Researcher: The target is the flagellar protein FliT from Gammaproteobacteria: MPSDLQRLDSILADTEKLIQLAQEGEWDTVVKLEKARDTDIQHLFETPPDIEAVVLAEAIQLVLDKNKILTQFLLSQRDSLRMEMSQAGHAHKAINAYLTTVNS

The starting design is this nanobody: EVKLVESGGGLVQPGGSLRLSCAASGFTSSIFMMGWYRQTPGKQRDLVADIIVGDLTDYGDSVKGRFTISRDNTKNTVYLQMNSLKPEDTAVYYCAALARSRSSTFYWGQGTQVTVSS

A model of the two together, with the target as the first chain:
Amino acid sequence: MPSDLQRLDSILADTEKLIQLAQEGEWDTVVKLEKARDTDIQHLFETPPDIEAVVLAEAIQLVLDKNKILTQFLLSQRDSLRMEMSQAGHAHKAINAYLTTVNS
Amino acid sequence: EVKLVESGGGLVQPGGSLRLSCAASGFTSSIFMMGWYRQTPGKQRDLVADIIVGDLTDYGDSVKGRFTISRDNTKNTVYLQMNSLKPEDTAVYYCAALARSRSSTFYWGQGTQVTVSS
Repeated sequence: MPSDLQRLDSILADTEKLIQLAQEGEWDTVVKLEKARDTDIQHLFETPPDIEAVVLAEAIQLVLDKNKILTQFLLSQRDSLRMEMSQAGHAHKAINAYLTTVNS
Repeated sequence: EVKLVESGGGLVQPGGSLRLSCAASGFTSSIFMMGWYRQTPGKQRDLVADIIVGDLTDYGDSVKGRFTISRDNTKNTVYLQMNSLKPEDTAVYYCAALARSRSSTFYWGQGTQVTVSS
């Protein structure tokens, strides 16, 4: 049975991986991993976690900060794809727009 | 083979409600975006609502507060609940999906007519 600290470590690792996968355009894996992380977060907070308060607070803030980065990236991708869908019906490679945005 | 099948359109009185459904089949990868667009004759397709990875939703300005998009991932189905319908909501409503970010291939349904008239 994983400890609360082990669950937290897994959540942190997943959070970093989500951003990497999104930057790479690996949407299938992003969907799967986000779902697994959500489940782990729910389990961690079913009862008060057995984790030192300072460690928990720092980890929560890191997850929140990284979630904002991921959300902003996903919304940017949506906006780019909407522009492509509204123009003349020709698909544009979303991965090229994604890579340009992330790497600039 | 990828298919998007819309249903739920029809004729409704102003102030009424309709619920559109779009069932997706044949996708081999996760869908990044599903949504609804609408078109009146002689105009471009306008965004009504979409939902993307992470269940993030957005709406066209003219429908905010009246329409709600939702998704049932167990059925690969997206819904559009349309309340407080107005004559200007009259259009053909198209379901759209993007499954692969690398190819940016957009899939469209055949459309379903929504008519709001007294």

How does it sit?

Modeller: Against FliT's helices. Numbering each chain sequentially, the binder's CDR1 meets target Trp27, Asp28, Val31, Gln77 and Leu81. CDR2 covers target Leu74 and forms salt bridges with Arg78 and Arg82, while CDR3 and the framework gather around target Met85. Every structure and binding outcome here is computed, not measured.

Researcher: That is our reference. Binder Asp50, in CDR2, pairs with target Arg82. What does Asp50Asn do?

Modeller: Predicted affinity decreases sharply, and no reliable pose emerges. Asparagine keeps the size but drops the charge, suggesting that the salt bridge matters.

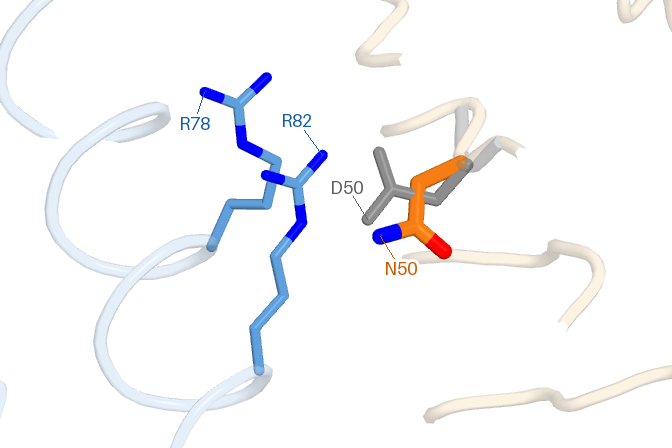
Asp50Asn on the earlier pose, with the old side chain gray, the new orange, and target Arg78 and Arg82 blue. The close-ups each come from a single predicted structure, whose polar contacts are dashed; the text goes by what most predictions agree on, which may be fewer bonds.

Researcher: And Ser103Gly, at a CDR3 serine with no lasting target contact?

Modeller: Predicted affinity is essentially unchanged. Glycine also stays free of FliT, so there is probably little to lose.

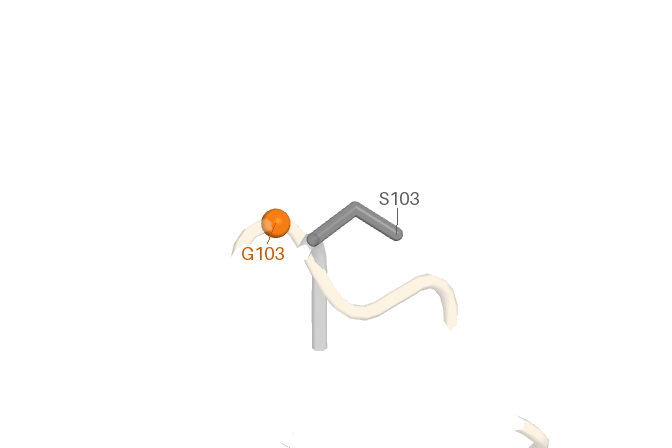
Ser103Gly, with no target residue near enough to draw.

Researcher: Binder Ser101 just grazes target Gly25. How about Ser101Asn?

Modeller: This candidate is predicted to bind about as tightly as the reference. Asparagine finds no consistent partner, so that faint contact seems dispensable.

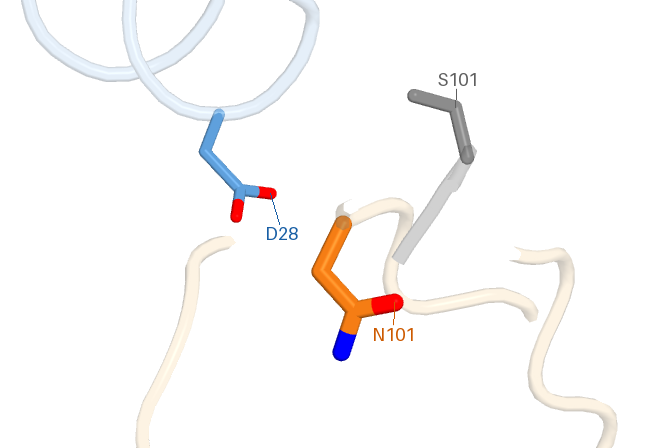
Ser101Asn beside target Asp28.

Researcher: Ser104Asn changes a CDR3 serine that brushes target Leu81 and Glu84. What follows?

Modeller: Little change in predicted affinity. The pose shifts and asparagine rests against target Leu81, apparently an adequate polar substitute.

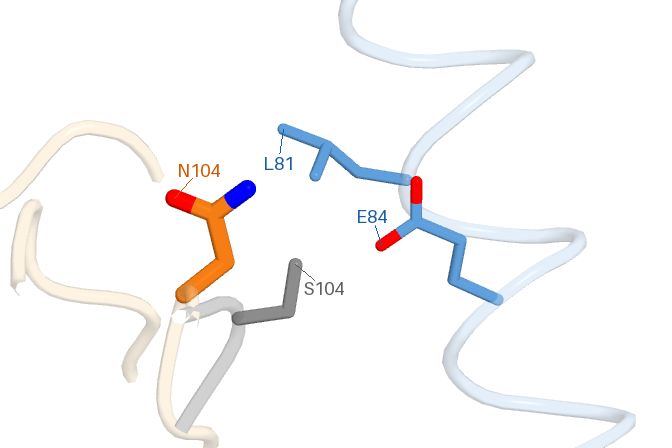
Ser104Asn with target Leu81 and Glu84.

Researcher: In CDR2, Asp58 forms salt bridges with target Arg78 and Arg82. What about Asp58Trp?

Modeller: It is predicted to bind more weakly, with no dependable pose. A bulky neutral ring presumably cannot replace an acid between two positive charges.

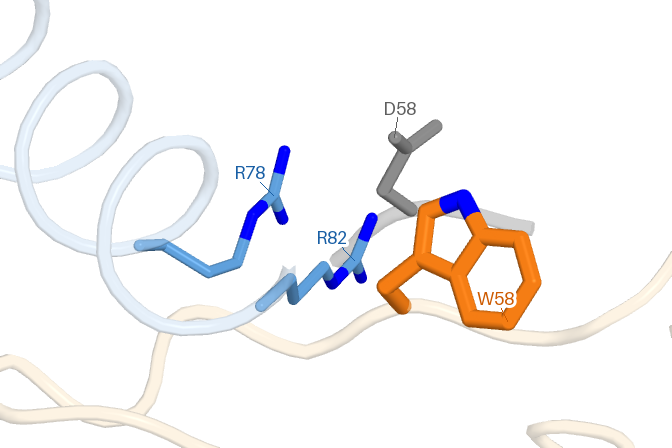
Asp58Trp with target Arg78 and Arg82.

Researcher: Ile52, also in CDR2, lies against target Leu74 and Arg78. How does Ile52Gln fare?

Modeller: Predicted affinity decreases greatly, and the binder's placement becomes uncertain. A polar amide probably suits the leucine and the arginine's hydrocarbon stem poorly.

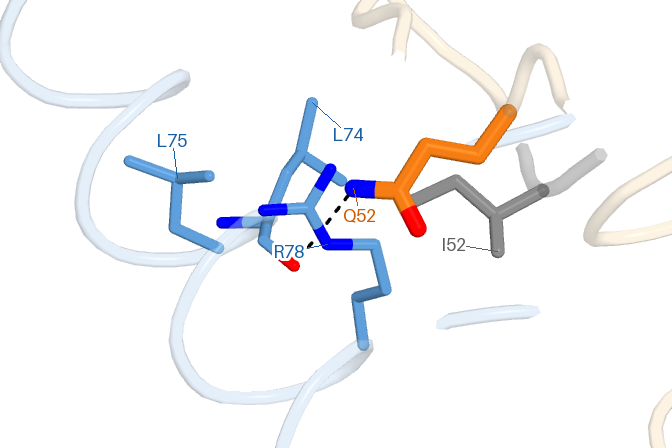
Ile52Gln with target Leu74, Leu75 and Arg78.

Researcher: Back at the binder's Asp50, the partner of target Arg82, what does Asp50Val give?

Modeller: A candidate predicted to bind more weakly, without a trustworthy pose. Valine and asparagine both lack the negative charge, the likely common cause.

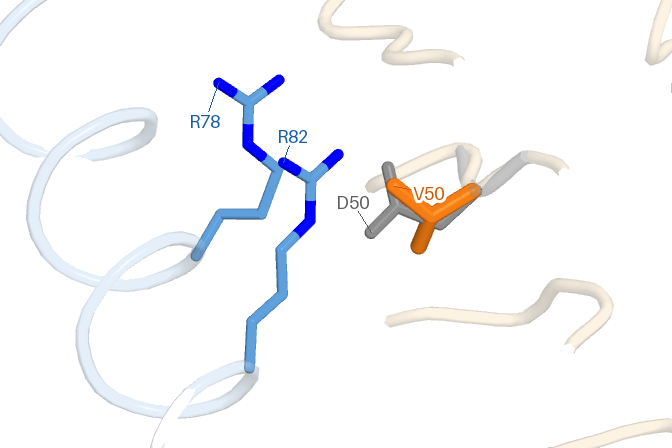
Asp50Val on the earlier pose, with target Arg78 and Arg82.

Researcher: Does Ser103Asn matter, given that this binder serine has no regular partner?

Modeller: Predicted affinity stays about level. Like glycine, asparagine makes no persistent contact, so this position seems to contribute little.

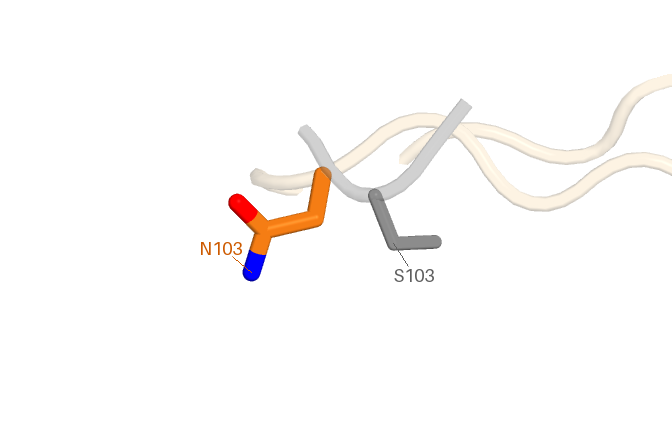
Ser103Asn, with no target residue in drawing range.

Researcher: Its CDR3 neighbour Arg102 also lacks a stable contact. And Arg102Ser?

Modeller: It is predicted to bind much as before. The pose moves, but serine remains unengaged, and the arginine's charge appears unnecessary.

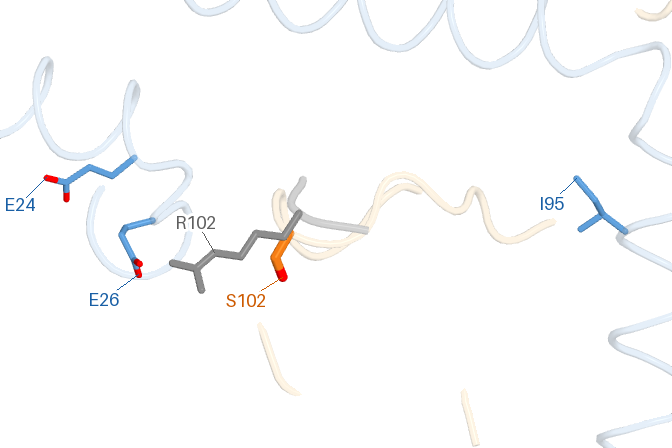
Arg102Ser with target Glu24, Glu26 and Ile95.

Researcher: Asp58Glu lengthens the binder acid that bridges target Arg78 and Arg82. What happens?

Modeller: Predicted affinity decreases, and no pose is well supported. Since both glutamate and tryptophan fall short, the site probably needs aspartate's short reach along with its charge.

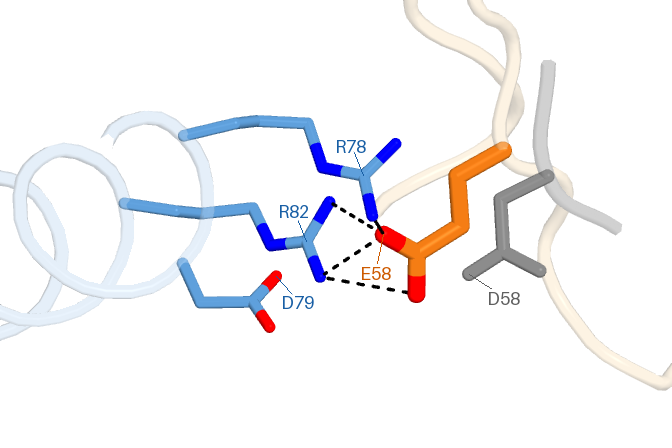
Asp58Glu with target Arg78, Asp79 and Arg82.

Researcher: CDR1's Ser30 hydrogen-bonds to target Asp28 through backbone and side chain, and touches Val31. What about Ser30Lys?

Modeller: This candidate is predicted to bind more weakly and cannot be placed reliably. Although lysine complements the acid's charge, it may be too long for serine's close hydrogen bonding.

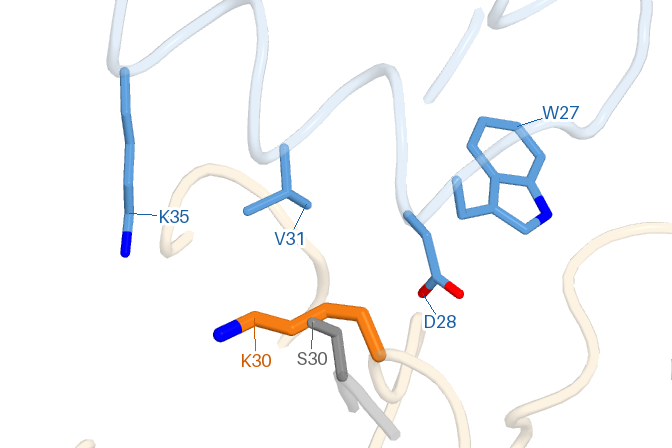
Ser30Lys with target Trp27, Asp28, Val31 and Lys35.

Researcher: The reference is still the starting design. Its CDR3 Leu98 rests on target Leu81. What does Leu98Asn do?

Modeller: Predicted affinity increases, and this becomes the reference. Asparagine still meets target Leu81. Binder Ser30 trades a hydrogen bond to target Asp28's side chain for one to its backbone, and binder Val53 leaves target Val31. These contacts do not clearly explain the gain.

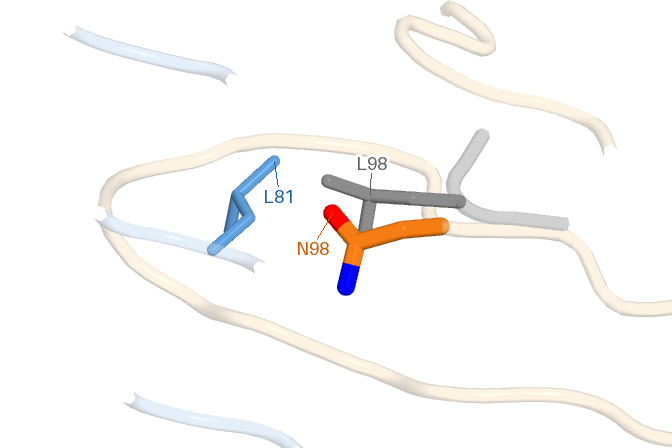
Leu98Asn beside target Leu81.

Researcher: With Leu98Asn carried forward, what of Ile52Val, where isoleucine contacts target Leu74 and Arg78?

Modeller: It is predicted to bind far more weakly. Valine keeps both partners, but the pose shifts. Among other rearrangements, binder Leu56 loses target Thr71 and binder Ser30 loses target Trp27. Taken with glutamine, this suggests the position needs both isoleucine's bulk and its nonpolar character.

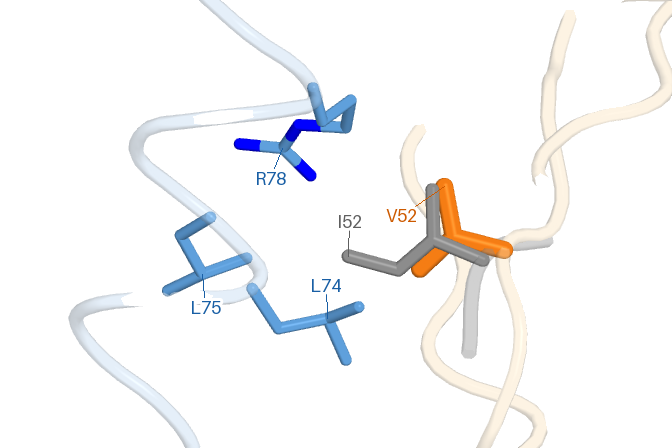
Ile52Val with target Leu74, Leu75 and Arg78.

Researcher: In this reference, CDR1's Phe32 touches target Trp27, Leu74, Gln77 and Arg78. And Phe32Leu?

Modeller: Predicted affinity decreases. In an altered pose, leucine retains only target Trp27 and Gln77, while binder Val53 moves from target Trp27 to Val31 and Glu34. The broad aromatic ring probably spans the helices better.

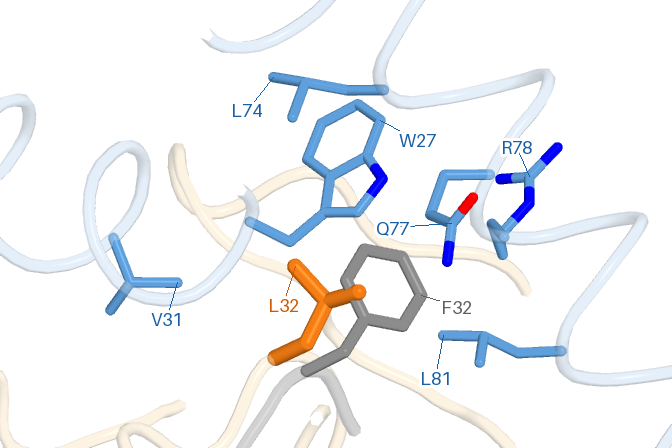
Phe32Leu with target Trp27, Val31, Leu74, Gln77, Arg78 and Leu81.

Researcher: Binder Ser104 now hydrogen-bonds to target Glu84. How does Ser104Val compare?

Modeller: The candidate is predicted to bind more weakly. Valine touches target Glu84 without that bond, and binder Phe106 loses contact with the same glutamate. The missing hydroxyl is a plausible cause.

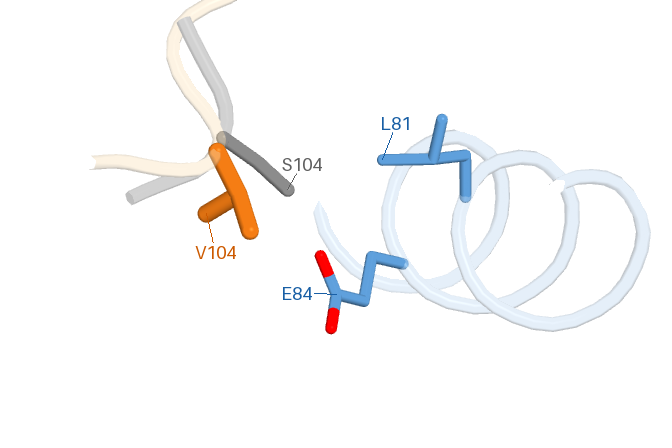
Ser104Val with target Leu81 and Glu84.

Researcher: CDR3's Arg100 only skims target Trp27. What comes of the edit Arg100Thr?

Modeller: It is predicted to bind far more tightly and becomes the reference. The pose adjusts, and threonine nestles against target Trp27 and Asp28, hydrogen-bonding to the latter. Binder Ser30 also recovers its original bonds to target Asp28 and its contact with Val31. A short polar side chain may let both loops settle around that acid.

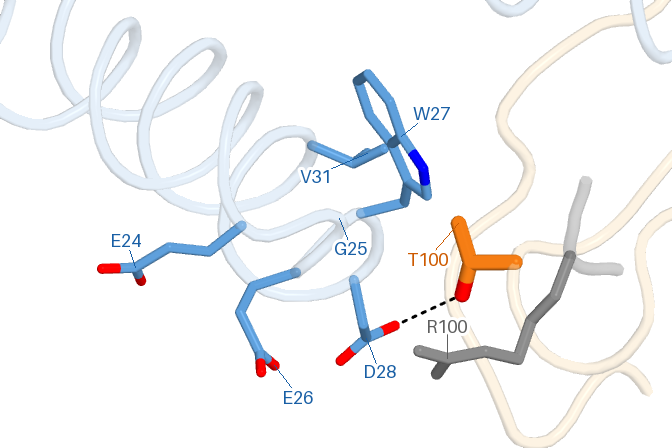
Arg100Thr with target Glu24, Gly25, Glu26, Trp27, Asp28 and Val31.

Researcher: With Leu98Asn+Arg100Thr in place, binder Ser104 leans on target Glu84. What about Ser104Ala?

Modeller: Predicted affinity decreases steeply. Alanine scarcely reaches target Leu81 and Glu84, and binder Val53 exchanges target Val31 and Glu34 for Trp27. Asparagine is tolerated here while valine and alanine are not, which suggests a need for polarity, though each is compared with a different reference.

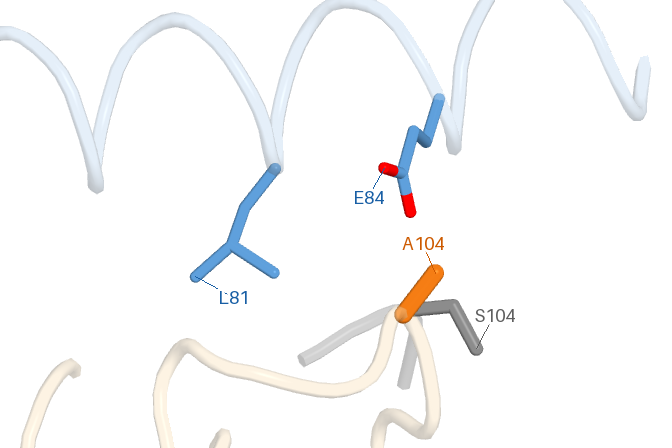
Ser104Ala with target Leu81 and Glu84.

Researcher: Which design is best overall?

Modeller: Leu98Asn+Arg100Thr, which has a confidently modelled interface and is predicted to bind far more tightly than the start: EVKLVESGGGLVQPGGSLRLSCAASGFTSSIFMMGWYRQTPGKQRDLVADIIVGDLTDYGDSVKGRFTISRDNTKNTVYLQMNSLKPEDTAVYYCAANATSRSSTFYWGQGTQVTVSS

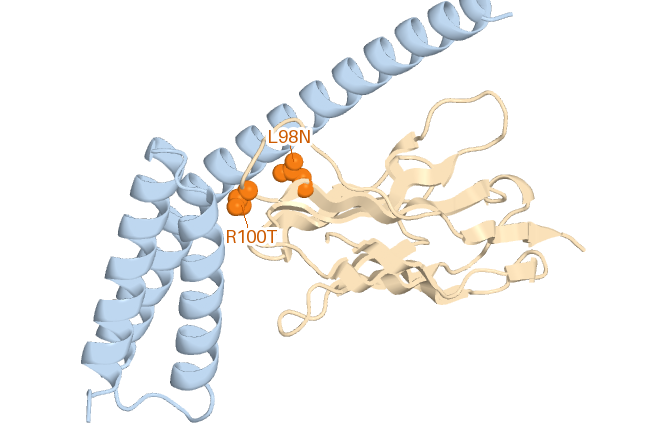
The final complex, with FliT pale blue, the binder pale orange, and the side chains from Leu98Asn+Arg100Thr as orange spheres.

Researcher: So what does this target want from a binder?

Modeller: The predictions favor aspartates at binder positions 50 and 58, facing target Arg82 and, for position 58, Arg78 too. Beside them, they favor substantial nonpolar side chains: binder Ile52 on target Leu74 and Arg78, and binder Phe32 reaching from that helix to target Trp27.

Small polar residues suit the target's acids, with binder Ser30 and Thr100 at target Asp28 and binder Ser104 at target Glu84. Asparagine is preferred to leucine at binder position 98, for unclear reasons. Binder Tyr37, Phe106 and Trp108 cover target Met85, though no edit tests them, while binder positions 101 to 103 tolerate the edits tried.

On the binder, the predictions argue against neutralizing either aspartate, lengthening Asp58, shrinking Ile52 or Phe32, making position 52 polar, putting long basic residues at 30 or 100, and making 104 nonpolar.